Interviewer: This site on ClpS, the Clp protease adapter of Vibrio atlanticus, mixes oily and aromatic side chains with acidic ones. How does a nanobody cover the former without burying unpartnered charges?

The target is: MSRNFEWASPGSDLLEKERTKVKPPAMYNVVLHNDDYTPMDFVIEILERFFSLDIEKATEVMLKVHYEGKAICGTYSAEIAETKVAQVTMYSKENEHPLLCTMEQV

The starting nanobody is: QLQLVESGGGLVQAGGSMRLSCAASGFSGNYLAGWHRQAPGKQRELVAKIVGGLTYYDDSVKGRFTISRDNTKNTVYLQMNSLKVEDTAVYYCAAQDLSEPFGIEYWGQGTQVTVSS

Predicted starting complex, target first:
């Protein structure tokens, strides 16, 4: 109700504008890691299901995981990245695969 | 039973062309297929791979070799053009069933390619 008293002062108005543009949210890469046990088509399924990649791109990323040891699946805000990691981890465990999914700040 | 049989090798003059064939049997569904080669005294090296519409080539053969697949015959081909003496090797077909981990690979017996100057 009385909120307009705190930020409308003429001299102090210079201080308030900056808080609206404080900082963009940190972004996180969601990363899949290679292992010797997870089937290739399961990795493709993960990429299609949880990262919305089409079959061609999902296959390309899967090969990158294998040949380069890891690959970025997508980049998201912290909350979305955490959700992706949790979904992939739970789905992999339900299917008895050791597929490692992590997140790292950009 | 999963089985790969290569054919089409032989003697060819430098600058010539040759097509290798790999008949795959027992593979159901999609598979990653490829060609490797081993020259005398050297380690086996990847030449080309194919899965779906995606292909990969070693830099030493890019623009000269083409890998392709005929699903109706379940056969993988390697078209080799502008052959060089350094392409002389035993060529092996390899395949991986996508339902298996990447490290499980099936191999043919190999076919000799000899490029004479």

Designer: Single edits, each compared with the working design, the best so far, let us examine that. All structures and binding effects here are computed predictions, not laboratory measurements. Numbering runs sequentially along each chain, without an antibody scheme.

Interviewer: The first round changes glutamate 100 to threonine, in the binder's CDR3 loop. What happens?

Designer: It is predicted to bind more weakly. Glu100 makes a backbone hydrogen bond with target Met40, while the variant has no reliable pose. Threonine has the same backbone groups, so its branched side chain may favor a different loop shape.

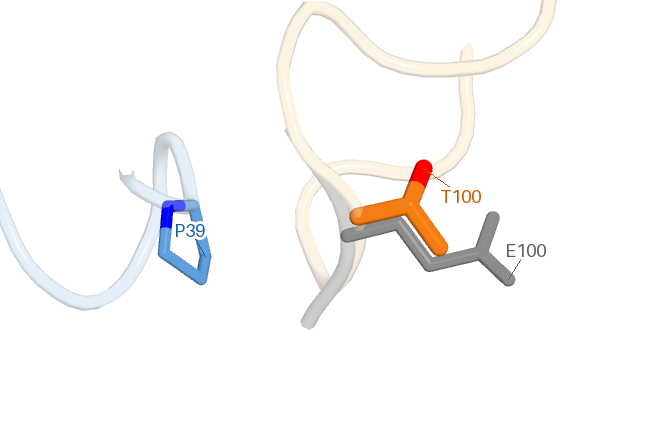
Glutamate 100 to threonine, with the old side chain gray, the new one orange and target Pro39 blue. The close-ups each come from a single predicted structure, whose polar contacts are dashed; the discussion ignores those that don't recur across predictions.

Interviewer: And glutamate 100 to tyrosine?

Designer: That ranks far lower. The model cannot place the binder with confidence, leaving the Met40 bond in doubt. Perhaps this bend tolerates a bulky ring even less than branching.

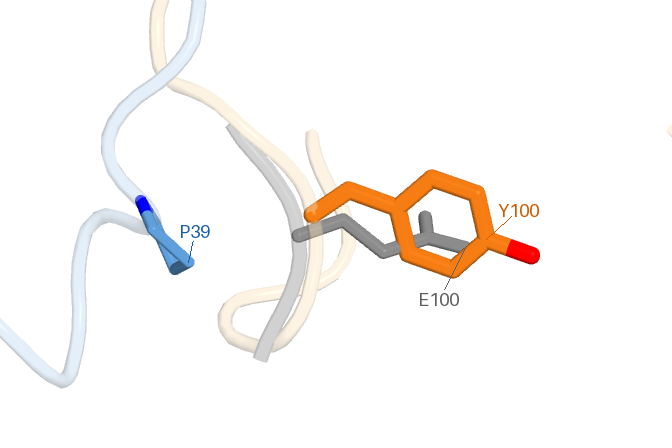
Glutamate 100 to tyrosine, beside target Pro39.

Interviewer: Further along CDR3, what about phenylalanine 102 to glycine?

Designer: It is expected to be a much weaker binder. Phe102 rests against target Met40 and His66. Glycine removes the ring and loosens the backbone, either of which could explain why no convincing complex emerges.

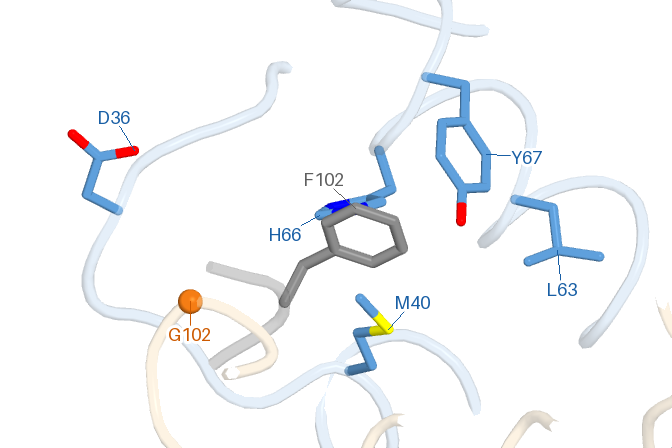
Phenylalanine 102 to glycine, with target Met40, His66 and Tyr67.

Interviewer: And phenylalanine 102 to leucine?

Designer: It also ranks far lower, with no dependable contacts to replace the ring's. Being hydrophobic is apparently not enough here.

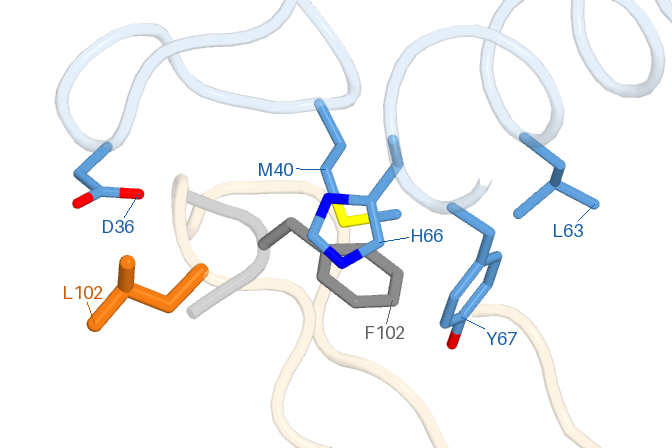
Phenylalanine 102 to leucine, with target Met40, His66 and Tyr67.

Interviewer: What does serine 99 to glycine do in that loop?

Designer: It ranks about the same. Both residues only graze target Pro39 and Asp41, suggesting that the hydroxyl contributes little. The working design keeps serine.

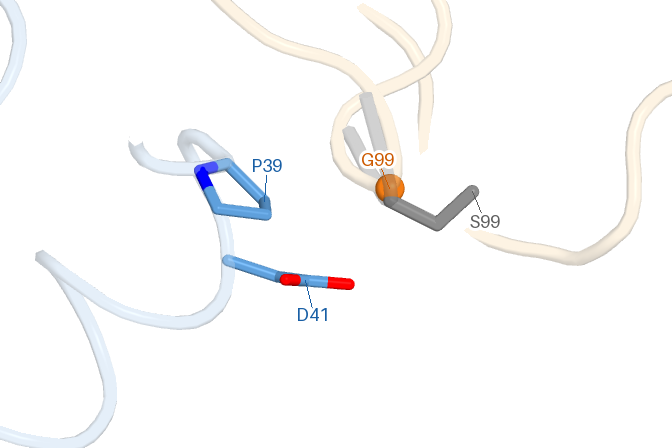
Serine 99 to glycine, near target Pro39 and Asp41.

Interviewer: How about aspartate 97 to serine, also in CDR3?

Designer: Binding is predicted to be weaker. Asp97 hardly reaches target Met40, yet with serine the binder's placement becomes uncertain. The contacts don't explain this loss.

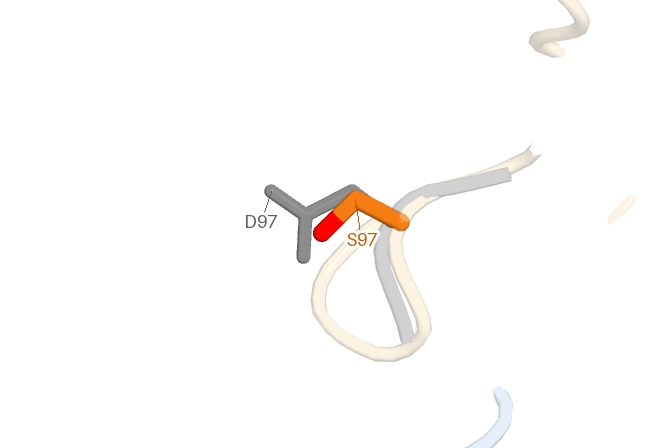
Aspartate 97 to serine, with no target residue close enough to draw.

Interviewer: And proline 101 to methionine?

Designer: That variant is predicted to bind much more weakly. Pro101 lies against Tyr37 and Thr38 in a target loop, whereas methionine yields no trustworthy pose. Proline's ring may both supply contact and hold CDR3 in shape.

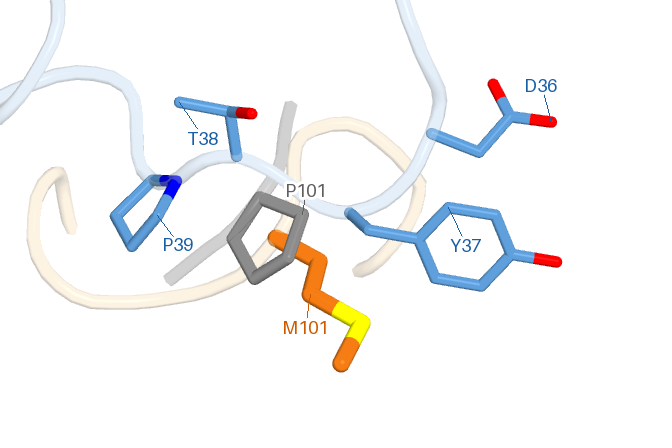
Proline 101 to methionine, alongside target Asp36 through Pro39.

Interviewer: What comes of phenylalanine 102 to proline?

Designer: It ranks far higher and becomes the working design. Where phenylalanine meets target Met40 and His66, proline settles against Asp36 and Tyr37. Elsewhere, binder Lys49 gains a hydrogen bond to target Tyr67. Consecutive prolines may fix a turn that fits the target loop, something neither glycine nor leucine would enforce.

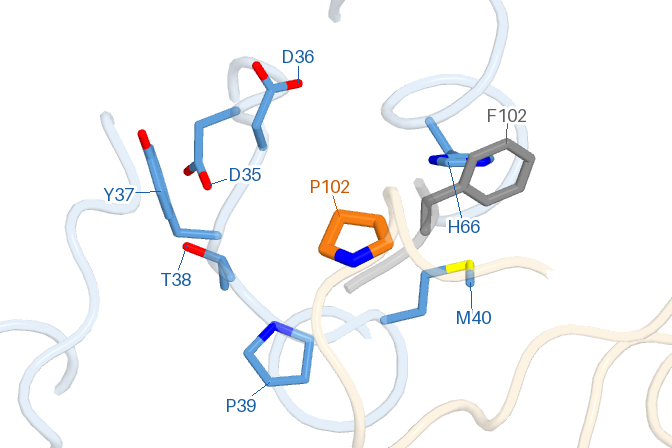
Phenylalanine 102 to proline, with target Asp36, Tyr37, Met40 and His66.

Interviewer: From there, proline 102 to threonine?

Designer: A much weaker binder is expected. The fit against target Asp36 and Tyr37 gives way to an unresolved arrangement. Threonine is similar in size, which suggests that proline's backbone constraint is what counts.

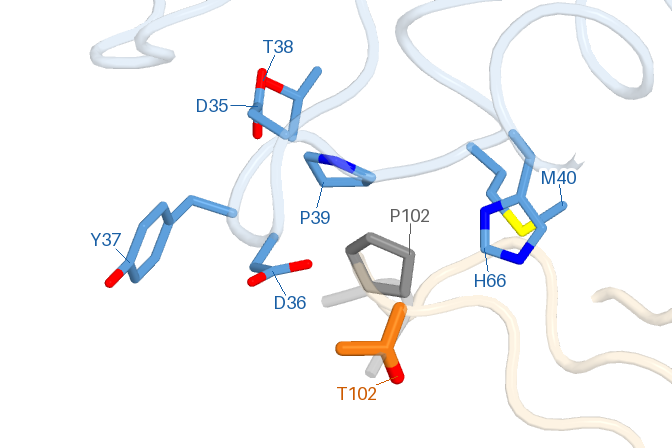
Proline 102 to threonine, with target Asp36, Tyr37 and Thr38.

Interviewer: In CDR2, how does leucine 54 to asparagine fare?

Designer: It is predicted to bind more tightly, and joins Pro102 in the working design. Leucine lies against target Glu56, Thr59 and Glu60. Asparagine keeps the Thr59 contact and hydrogen bonds to the backbone of Glu56, so a small amide seems better suited to this polar stretch of helix.

Shifts elsewhere may contribute. Binder Leu32, Leu46 and Tyr56 gain contact with target Met40, Tyr67 and Leu63, respectively, although binder Lys49 loses its hydrogen bond to Tyr67.

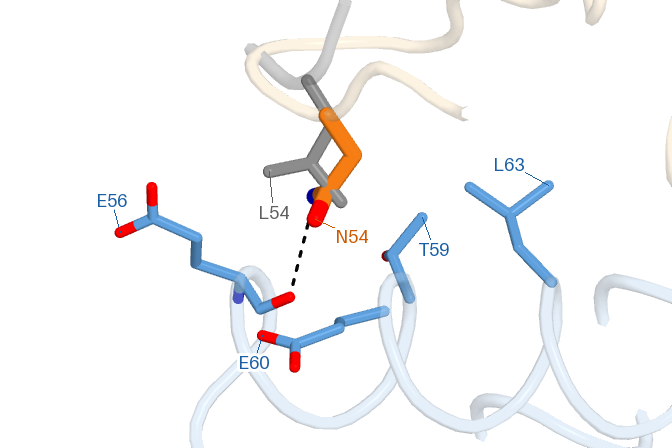
Leucine 54 to asparagine, with target Glu56, Thr59 and Glu60.

Interviewer: Nearby in the binder, what about tyrosine 56 to aspartate?

Designer: That ranks far lower. Tyr56 covers target Leu63, Tyr67 and Glu68 and hydrogen bonds to Glu68, while aspartate gives no credible pose. It probably suffers both from losing the ring and from bringing a negative charge toward the glutamate.

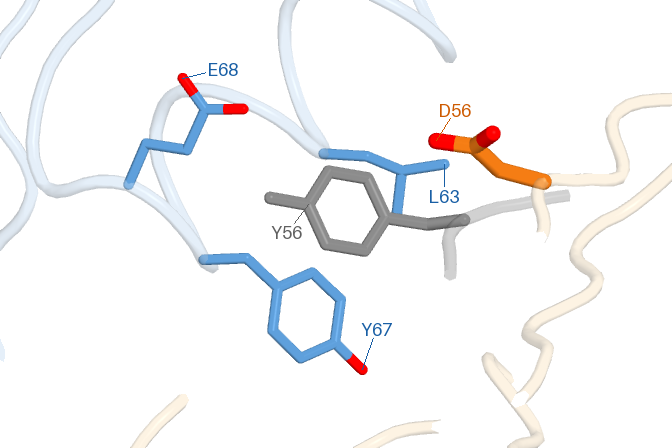
Tyrosine 56 to aspartate, with target Leu63, Tyr67 and Glu68.

Interviewer: And tyrosine 56 to methionine?

Designer: It is expected to be a weaker binder. Methionine still touches target Leu63 and Tyr67 but loses Glu68, hydrogen bond included. Binder Leu46 also leaves Tyr67, while binder Leu32 and Val51 pick up target Leu63 and Thr59. An oily chain seems to do only part of tyrosine's job.

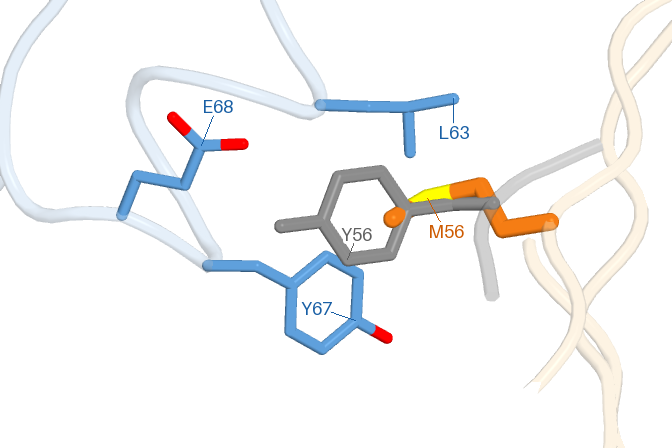
Tyrosine 56 to methionine, with target Leu63, Tyr67 and Glu68.

Interviewer: Back in CDR3, leucine 98 to methionine?

Designer: The ranking is essentially unchanged, so leucine stays. Methionine preserves the backbone hydrogen bonds with target Met40 and Asp41 and still leans on Met40. Losing the packing against Asp41 appears to cost little.

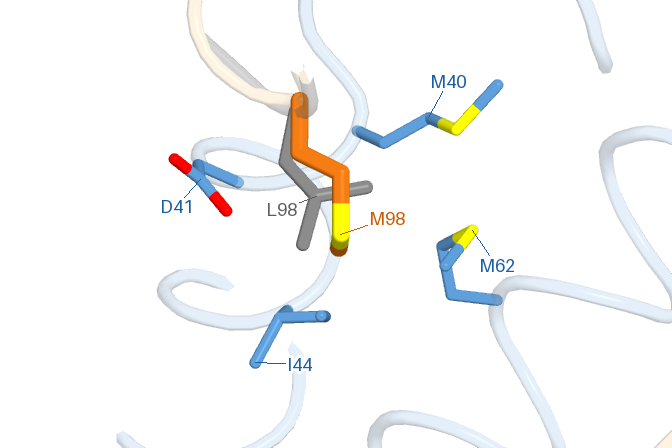
Leucine 98 to methionine, with target Met40, Asp41, Ile44 and Met62.

Interviewer: What happens in the round with asparagine 54 to arginine?

Designer: Predicted binding is far weaker. Arginine lies along target Glu56, Thr59 and Glu60, as leucine does, and lacks asparagine's bond to the backbone. Despite the acidic neighbors, no salt bridge appears, so fit may matter more here than opposite charge.

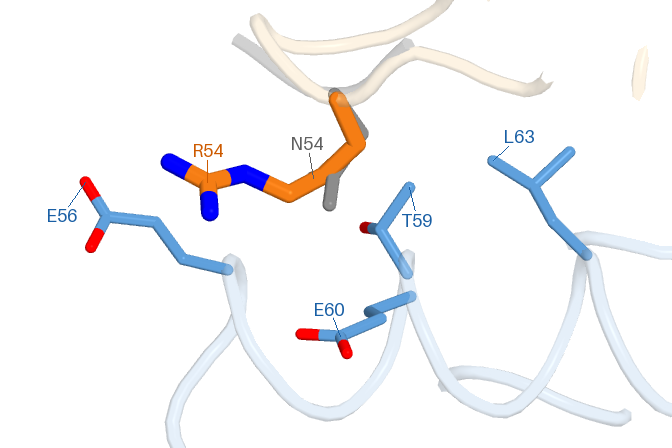
Asparagine 54 to arginine, with target Glu56, Thr59 and Glu60.

Interviewer: And glutamine 96 to isoleucine, near the start of CDR3?

Designer: It ranks far lower, with no secure placement. Gln96 only brushes target Met40, His66 and Tyr67, so direct contacts don't account for so large a drop.

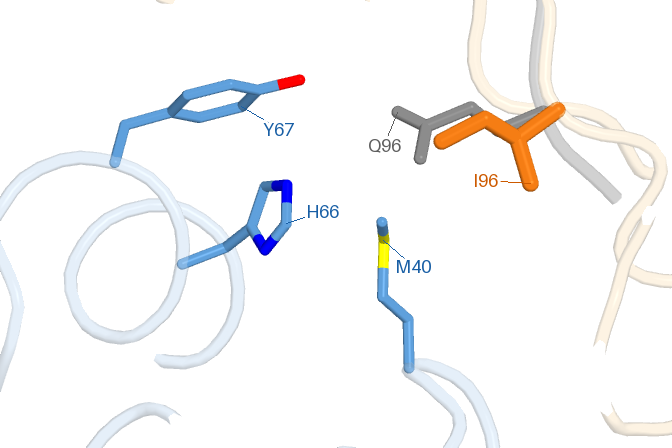
Glutamine 96 to isoleucine, laid onto the earlier design's pose, with target Met40, His66 and Tyr67.

Interviewer: How about leucine 98 to tyrosine?

Designer: It is predicted to bind much more weakly. Leucine nestles against target Met40 and Asp41 and bonds to their backbone, but tyrosine leaves the complex ill-defined. Since flexible methionine is tolerated, the broad, rigid ring may simply not fit.

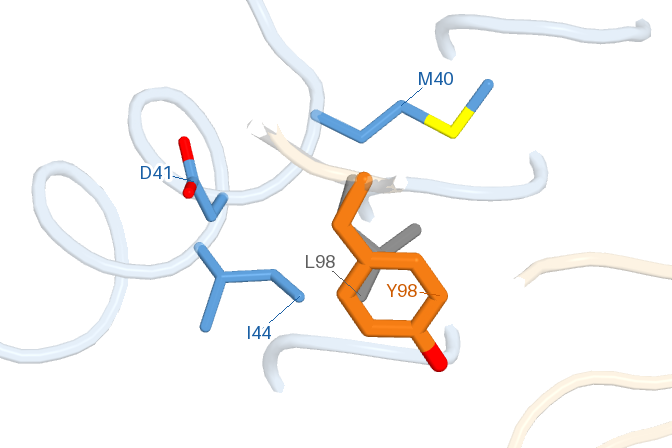
Leucine 98 to tyrosine, with target Met40, Asp41 and Ile44.

Interviewer: Which design ranks highest overall?

Designer: The one combining phenylalanine 102 to proline with leucine 54 to asparagine. It ranks far above the start, and its interface is modelled with confidence.

Its sequence is: QLQLVESGGGLVQAGGSMRLSCAASGFSGNYLAGWHRQAPGKQRELVAKIVGGNTYYDDSVKGRFTISRDNTKNTVYLQMNSLKVEDTAVYYCAAQDLSEPPGIEYWGQGTQVTVSS

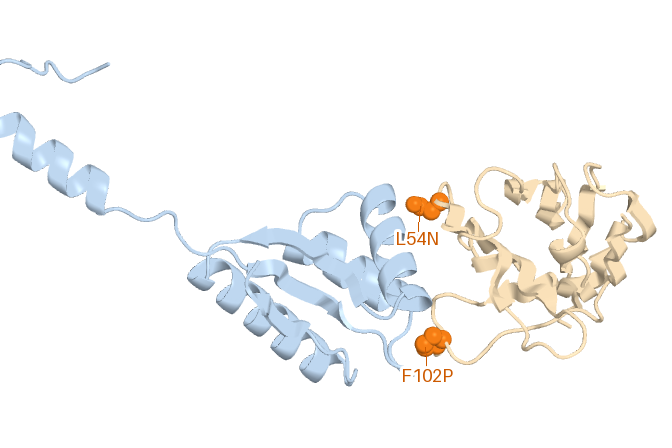
The final complex, with the target pale blue, the binder pale orange and the side chains that differ from the start as orange spheres.

Interviewer: So what does this target want from a binder?

Designer: In CDR3, the predictions favor leucine or methionine at 98, bonded backbone to backbone with target Met40 and Asp41, and proline at 102, against target Asp36, Tyr37 and Thr38. In CDR2, they favor a small amide at 54 that reaches the target's backbone, and tyrosine at 56, covering target Leu63 and Tyr67 while hydrogen bonding to Glu68. Binder Leu32, Leu46, Lys49 and Val51 complete the interface, though no edit probes them.

The predictions argue against tyrosine at 98, arginine at 54, aspartate or methionine at 56, and replacing either proline at 101 or 102. They also favor keeping Gln96, Asp97 and Glu100, since a residue with little direct contact can still be costly to change.